# Shaping a nanobody against a GFA family protein

The starting design is a 120-residue nanobody, and its target is a GFA family protein from Phenylobacterium sp.

Target sequence: MKKTYHGSCHCQAVAFEVDLDLQAGTSKCDCSFCTKNRYWKAFAQAKDVRVLQGQDQLTDYQWGPKHLHLWFCKHCGARPYGTGELEELGGAFYAINLACLDDLAPEEWVAAPVFVMDGRHGEYEREADVRGHL

Starting nanobody: QVQLQESGGGLVQPGGSLRLSCTASESLSSINVNGWYRQISGKERELVARIRSSDGSTDYSDSVKGRFTITRDNTKNTVYLQMNSLKRGDTAVYYCNAWLVLGEVLLNIWGQGTQVTVSS

The two are predicted to dock like this:
Amino acid sequence: MKKTYHGSCHCQAVAFEVDLDLQAGTSKCDCSFCTKNRYWKAFAQAKDVRVLQGQDQLTDYQWGPKHLHLWFCKHCGARPYGTGELEELGGAFYAINLACLDDLAPEEWVAAPVFVMDGRHGEYEREADVRGHL
Amino acid sequence: QVQLQESGGGLVQPGGSLRLSCTASESLSSINVNGWYRQISGKERELVARIRSSDGSTDYSDSVKGRFTITRDNTKNTVYLQMNSLKRGDTAVYYCNAWLVLGEVLLNIWGQGTQVTVSS
């Protein structure tokens, strides 16, 4: 079932709430971006996210096909979430960085099932063979 | 849109067996992980079993290990949960679940649920 989590960047300039069911799955990716940023995420429809402050404090980074907005706080550099568009998620969606959820207990986090995408080879539908470093 | 339809629930006595079926509206080859979850009345939904399409590996919760078996039949686009040695504590609504990846996004798809009641 979905729970409400509270998230922020490190300096607190950005704050948000999100309704997530972590047992429904989370993802990692071994592409260069996710590897450099340690980006363990869960996806949410826009209706389940409430940005409480600081959207204007985020800097937009896009790379590759530029389908995703990989936001980061301009002050502290933390990445609370990314955004994109996908019809299967009702249009706008968020990729929530689990590391930015302030009330996510470590035990709850490590218990969540993870799909590790093979982004290193552009084969996102396939799981990566080597994943212990992510 | 991938849709999932469960069937096979019902009333059974303790010690009995049931087989749940989950039929996908599209080929199972497009689905990365299939699973069964259950919700016992008054509790949060919990994992029962998962099976990965890539290598057929399975995961089971400790409460069902040795009693339940998840399998896939790609020719029928159906995932099964064989439930043996049922206990009253297995009474729950059972939900079929699928994970698939579109682009760089992991999607999670749920069925409507089927009731399993274990009672004498």

Every structure here, and the effect of every change, comes from computation rather than measurement. Residues are numbered sequentially along each chain, without an antibody numbering scheme.

The nanobody sits on the target mainly through CDR3. Its Trp99 lies against target Gly25, Pro113, Val114 and Phe115, while Val101, Val105 and Leu106 cover a largely hydrophobic surface that includes target Phe43, Phe93 and Phe115. Binder Tyr37, Trp99 and Asn108 hydrogen-bond to the target backbone at Gln23 and Ala24. From CDR1, Asn32 bonds to the backbone of target Glu125, and from CDR2, Arg52 forms a salt bridge with target Glu127. This is the first working design, and each new design is made from and compared with the working design of the moment.

1. V101Y/L102V is predicted to weaken binding sharply. In CDR3, Val101 nestles among target Phe115, Met117, Tyr124 and Glu125, and Leu102 rests on target Glu88. The variant has no reliable placement on the target. Tyrosine may be too bulky for the valine's spot, though either change could be responsible.

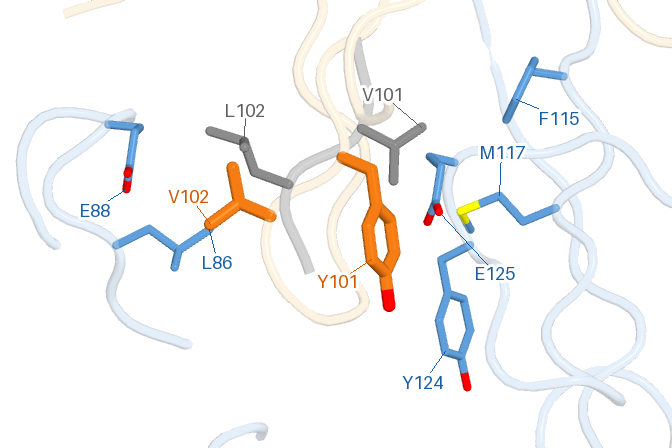
V101Y/L102V near target Glu88, Phe115, Met117 and Tyr124, with old side chains in gray, new ones in orange and target residues in blue. Each close-up shows one of several predicted models, with close polar atoms joined by dashes; only those that persist from model to model count as bonds in the text.

2. Once G103K is introduced, the modelled interaction strengthens. Gly103 in CDR3 only grazes target Tyr124, whereas the lysine lies against target Leu86, and binder Arg52 gains a hydrogen bond to the backbone of target Val114. Lysine's long carbon chain plausibly covers hydrophobic surface that glycine cannot reach. This becomes the working design.

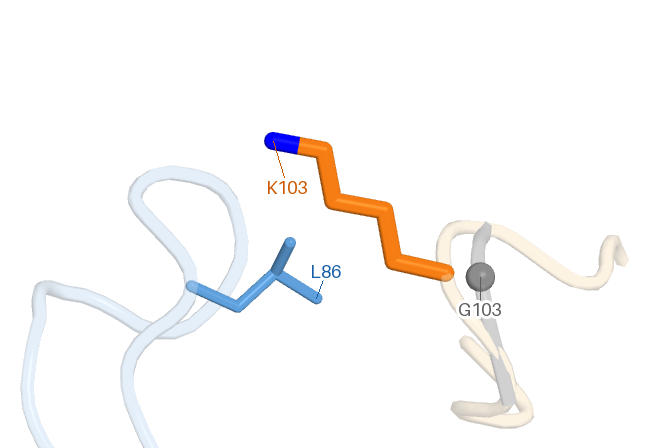
G103K beside target Leu86.

3. For W99K/L106P, predicted binding heads steeply downward. Trp99 spans the target from Ala24 to Phe115, and Leu106 contacts target Gly25, Thr26, Ser27, Phe43 and Phe115. With both replaced, no convincing complex forms. Lysine lacks the broad ring and proline restricts the backbone, so both are plausible culprits.

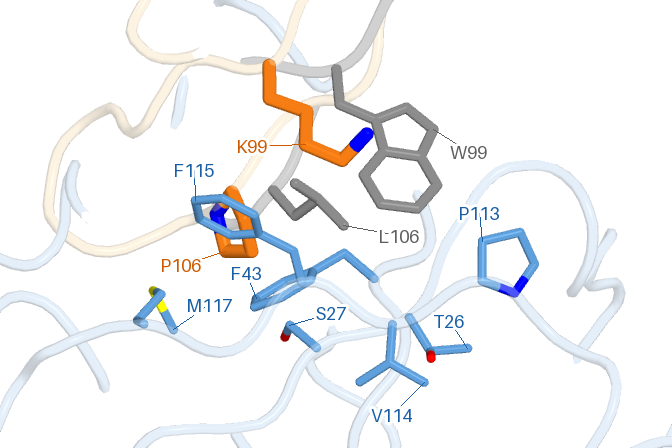
W99K/L106P with target Phe43, Pro113, Val114 and Phe115.

4. Here's the deal with L106E/N108R: it is expected to bind much worse. Leu106 loses its hydrophobic side chain beside target Phe43 and Phe115, and Asn108, which bonds to the backbone of target Ala24, becomes much longer. The binder's position is now uncertain. A charge against aromatic rings could be costly, as could crowding at Ala24.

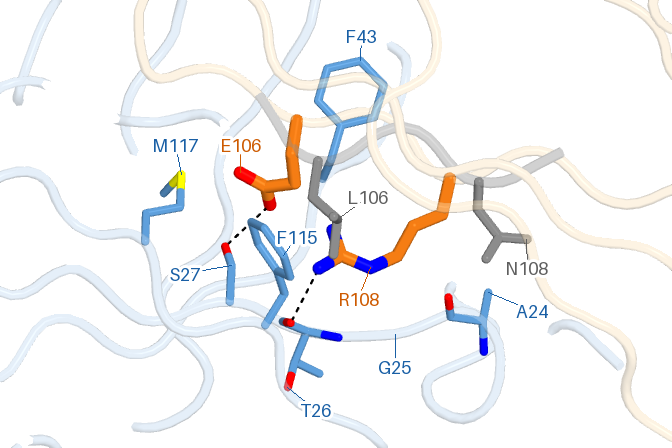
L106E/N108R with target Ala24, Phe43 and Phe115.

5. The predicted binding call for V105Y/L106I is a loss. Tyr105 keeps the valine's contacts with target Phe43 and Phe93 but trades Leu86 for Leu89. Ile106 reaches target Met117 and leaves Gly25 through Ser27. The binder shifts, pulling its Leu102 and Leu107 off target Glu88, which suggests that shape matters here as well as hydrophobicity.

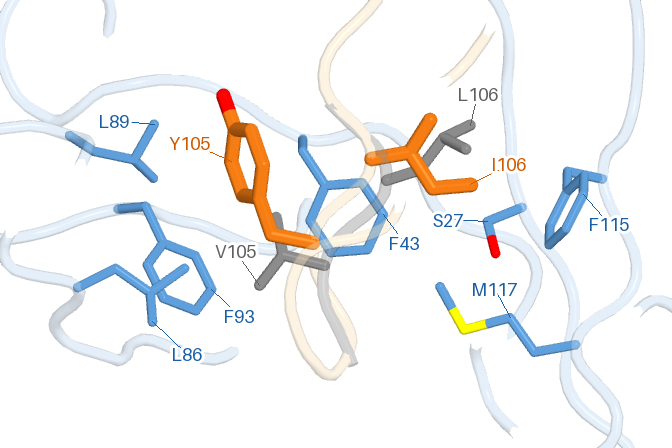
V105Y/L106I among target Phe43, Leu86, Leu89, Phe93 and Phe115.

6. S29R/R50M looks like a better binder than the working design in the prediction. Position 29 in CDR1 has no lasting contact with either side chain. In CDR2, Arg50 only brushes target Pro113, while methionine settles against it. An uncharged side chain may suit that nonpolar ring, but the two changes are not tested separately. Both carry forward.

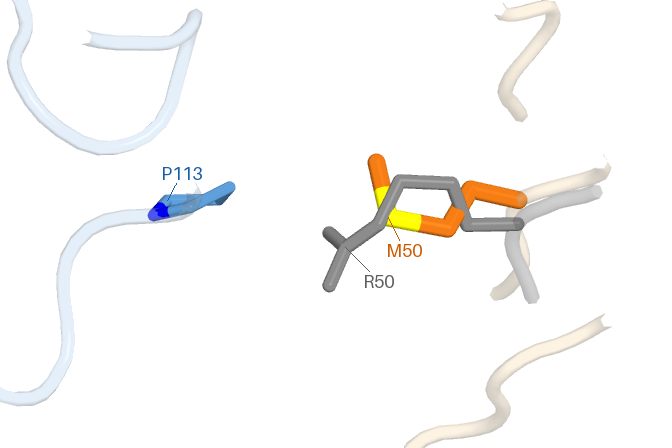
R50M beside target Pro113.

7. R52F/V101R greatly weakens computed binding. Phenylalanine cannot replace Arg52's salt bridge to target Glu127, and arginine puts a long, charged side chain where Val101 fits against target Phe115 and Met117. No dependable binding arrangement emerges to show which matters more.

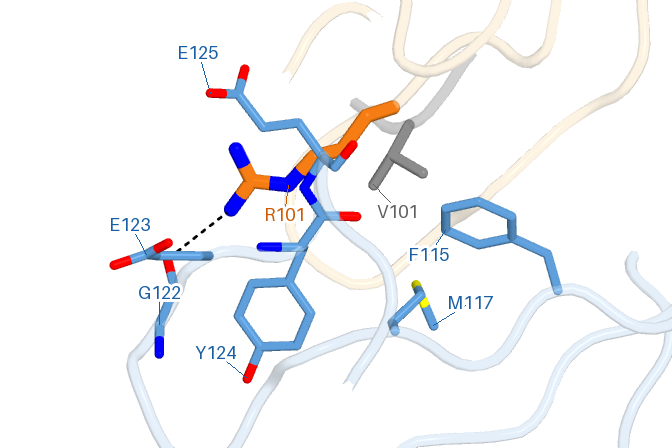
V101R with target Phe115, Met117, Tyr124 and Glu125.

8. With R52W/L106I in place, the predicted interaction weakens considerably. Trp52 only skims target Phe115 and Glu127, giving up both the salt bridge and the bond to target Val114. Ile106 keeps target Ser27, Phe43 and Phe115 but loses Thr26. The lost polar contacts are a likely cause, although the isoleucine may contribute.

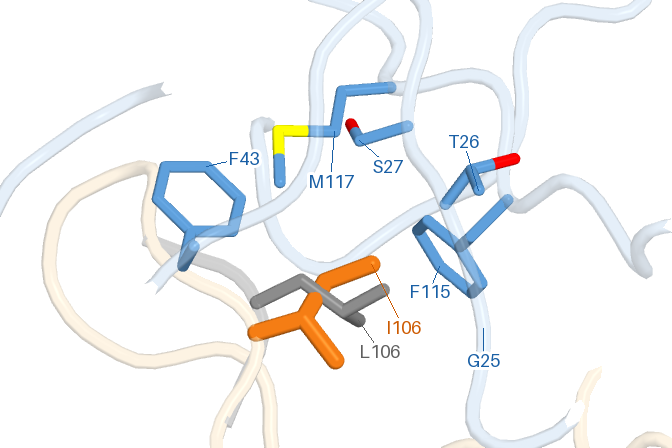
L106I with target Thr26, Ser27, Phe43 and Phe115.

9. The predicted direction for L102I/L106A is downward. Ile102 stays on target Glu88 and swaps Leu86 for Leu89, while Ala106 retains only target Phe115. The binder moves, and its Tyr37 loses the bond to target Gln23. Alanine may be too short to fill the space beside target Phe43.

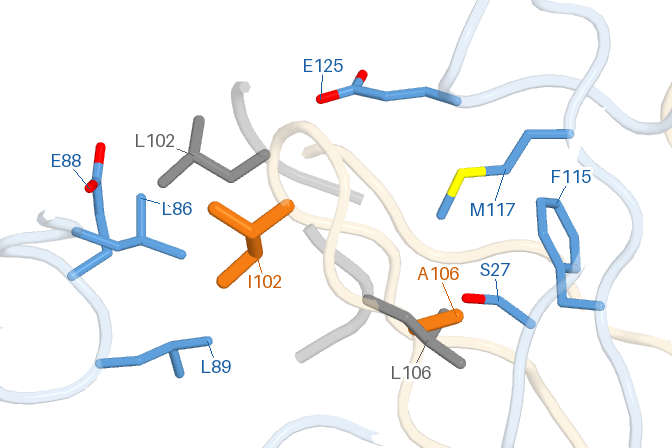
L102I/L106A with target Leu86, Glu88, Leu89 and Phe115.

10. As for V105Y alone, it is expected to bind the target worse. Tyrosine keeps target Phe43, Leu86 and Phe93 and adds Leu89. However, binder Leu102 comes away from target Leu86 and Glu88, and Leu106 from target Thr26. The larger ring seems to gain its contact at its neighbors' expense.

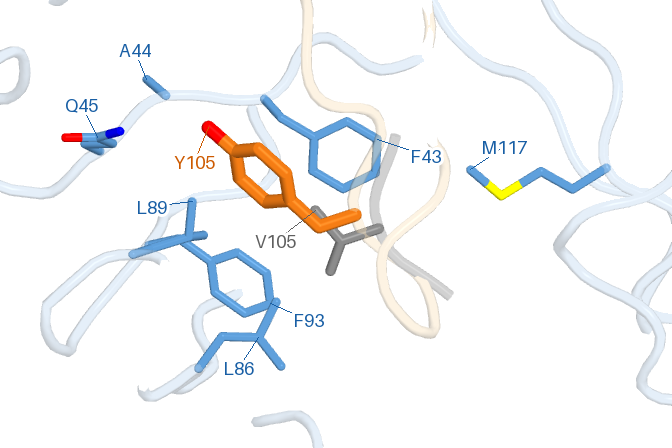
V105Y among target Phe43, Leu86, Leu89 and Phe93.

11. The call for V101I/N108S is a gain in predicted binding. Ile101 meets the same target residues as valine, and Ser108 preserves the hydrogen bond to target Ala24. Isoleucine's extra carbon may fill its site more snugly, but the contacts do not explain the gain, and binder Arg52 even loses its bond to target Val114. Both changes join the working design.

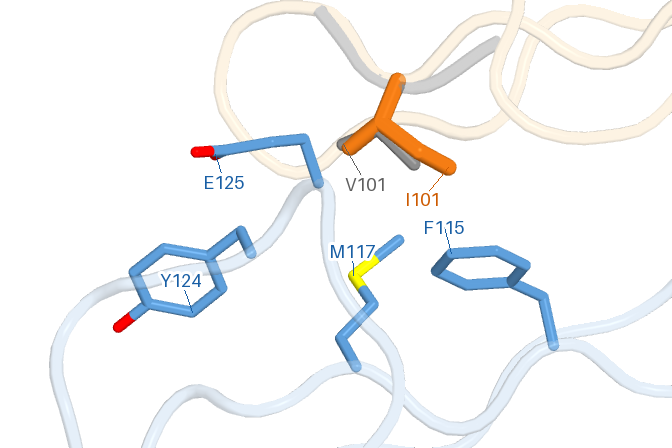
V101I against target Phe115, Met117, Tyr124 and Glu125.

12. N32S/K103V is modelled as a far poorer binder than the working design. Asn32 touches target Phe115 and bonds to the backbone of Glu125, while Lys103 now only brushes target His67 and Leu86. The variant finds no clear seat. Serine may be too small, or valine's branching may disturb CDR3.

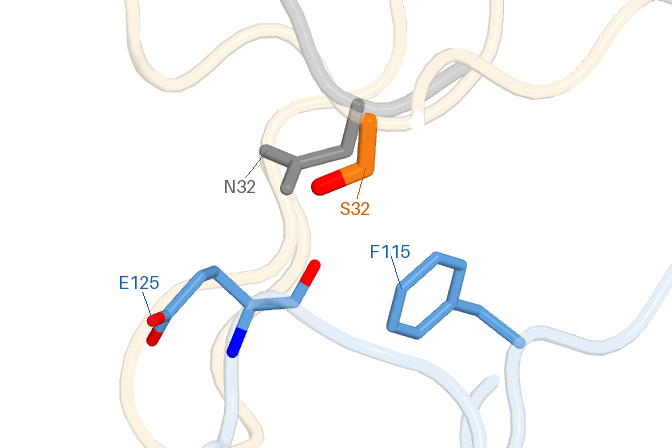
N32S laid onto the earlier design's pose, beside target Phe115 and Glu125.

13. V105M/S108F is predicted to weaken binding severely. Both side chains grow, one among target Phe43, Leu86 and Phe93, the other where Ser108 bonds to target Ala24. The complex cannot be placed with confidence, perhaps because one or both sites are crowded.

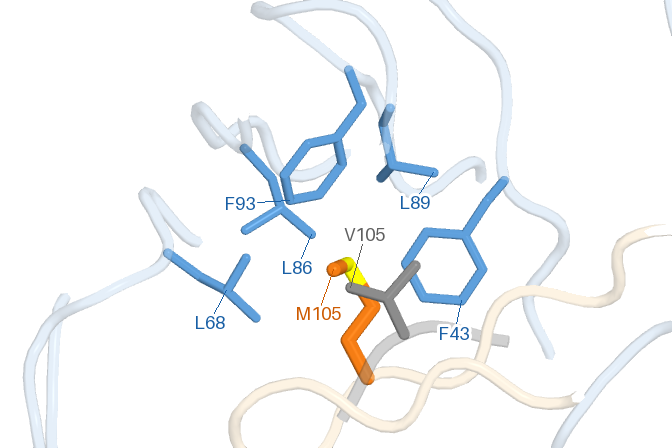
V105M among target Phe43, Leu86 and Phe93.

14. Once W99R is introduced, the computed interaction weakens dramatically. Arginine makes only glancing contact with target Ala24, Gly25 and Pro113, losing the hydrogen bond and the packing against Val114 and Phe115. A salt bridge between binder Arg45 and target Asp21 also disappears. This single change suggests that the site needs tryptophan's broad, flat ring.

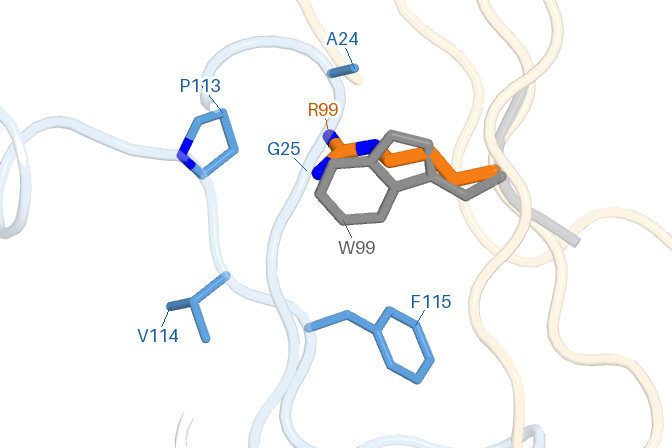
W99R with target Ala24, Gly25, Pro113, Val114 and Phe115.

15. For N32T/S53I, the prediction points down. Thr32 lies against target Phe115 and Glu125 but lacks asparagine's hydrogen bond. Position 53 in CDR2 makes no consistent target contact before or after. The missing bond is the visible difference, but an indirect effect on CDR2 is also possible.

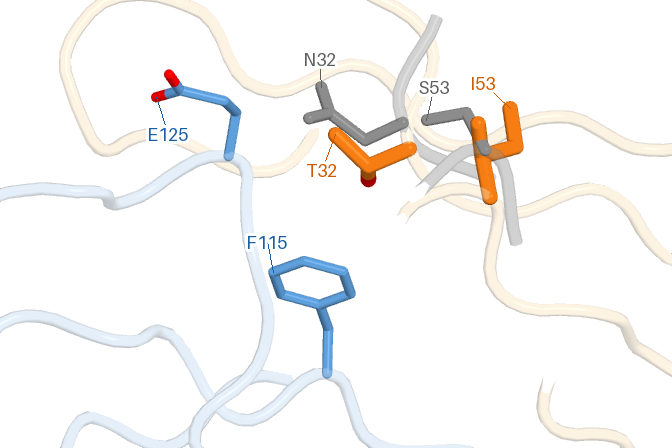
N32T/S53I with target Phe115 and Glu125.

16. The story with R52I/L102Y is much weaker predicted binding. Ile52 still touches target Glu127 but cannot form a salt bridge, while Tyr102 keeps target Glu88 and adds Leu86. Every replacement of Arg52 has now fared badly, which points to its charge, though each came with a second change.

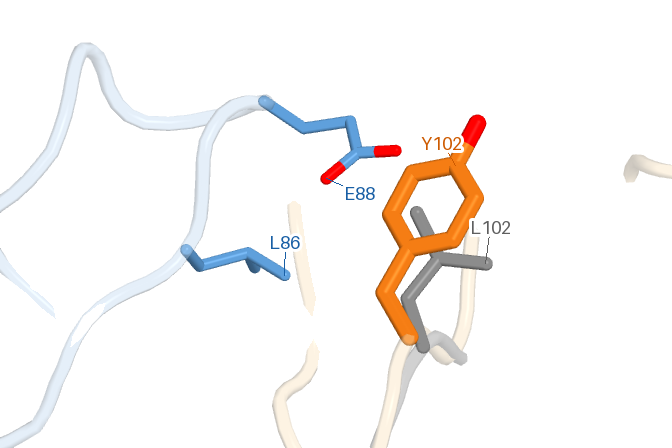
L102Y beside target Leu86 and Glu88.

17. E104G/L107R comes out as a loss in modelled binding. In CDR3, Glu104 rests on target Tyr124, which glycine scarcely reaches. Leu107 covers target Leu86, Glu88 and Leu89, while arginine keeps only Leu89. Thinner packing and a more flexible loop could both contribute.

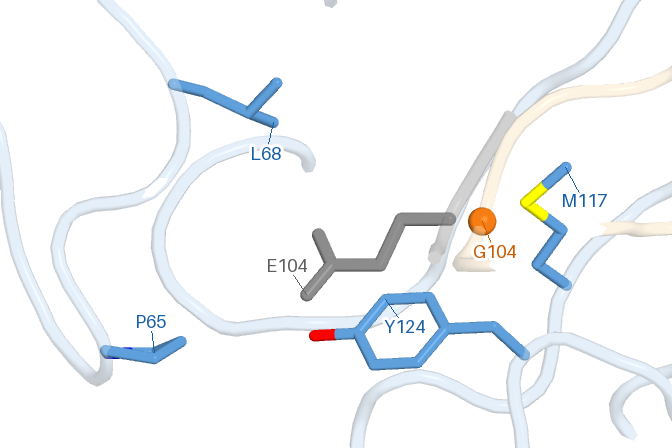
E104G with target Met117 and Tyr124.

18. N32T alone looks neither better nor worse than the working design in the prediction. Threonine again contacts target Phe115 and Glu125 without the hydrogen bond, so that bond appears dispensable. The loss in design 15 therefore probably comes from S53I or the pairing. The working design stays as it is.

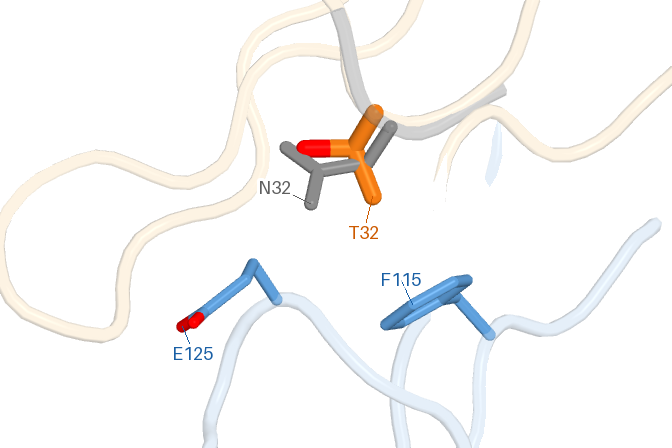
N32T beside target Phe115 and Glu125.

The best overall is design 11, which carries S29R/R50M/V101I/G103K/N108S. It is predicted to bind far better than the starting nanobody, with moderate confidence in the modelled interface.

Final sequence: QVQLQESGGGLVQPGGSLRLSCTASESLRSINVNGWYRQISGKERELVAMIRSSDGSTDYSDSVKGRFTITRDNTKNTVYLQMNSLKRGDTAVYYCNAWLILKEVLLSIWGQGTQVTVSS

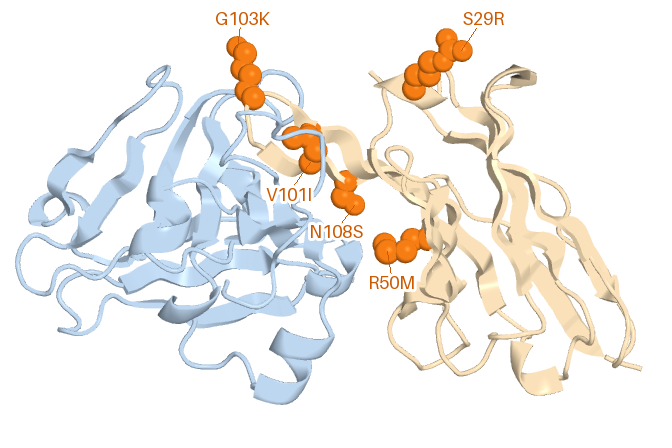
The final complex, with the target in pale blue, the binder in pale orange and side chains that differ from the start as orange spheres.

What this target wants, according to the predictions, is a closely fitted hydrophobic CDR3 over its Phe43, Leu86, Phe93 and Phe115. They favor tryptophan at binder position 99, a compact aliphatic side chain such as isoleucine at 101, valine at 105 and leucine at 106, with leucines at 102 and 107 around target Glu88.

At the edges, they favor Arg52 opposite target Glu127, lysine over glycine at 103, and a small polar residue at 108 that bonds to target Ala24. Position 32 accepts asparagine or threonine. Arg29 and Met50 are favored as a pair, although neither holds a steady contact in the final complex.

The clearest things to avoid are arginine at 99 and tyrosine at 105, each unfavorable on its own. Paired changes also argue against replacing Arg52 or Leu106, and against large side chains at 101 or 108.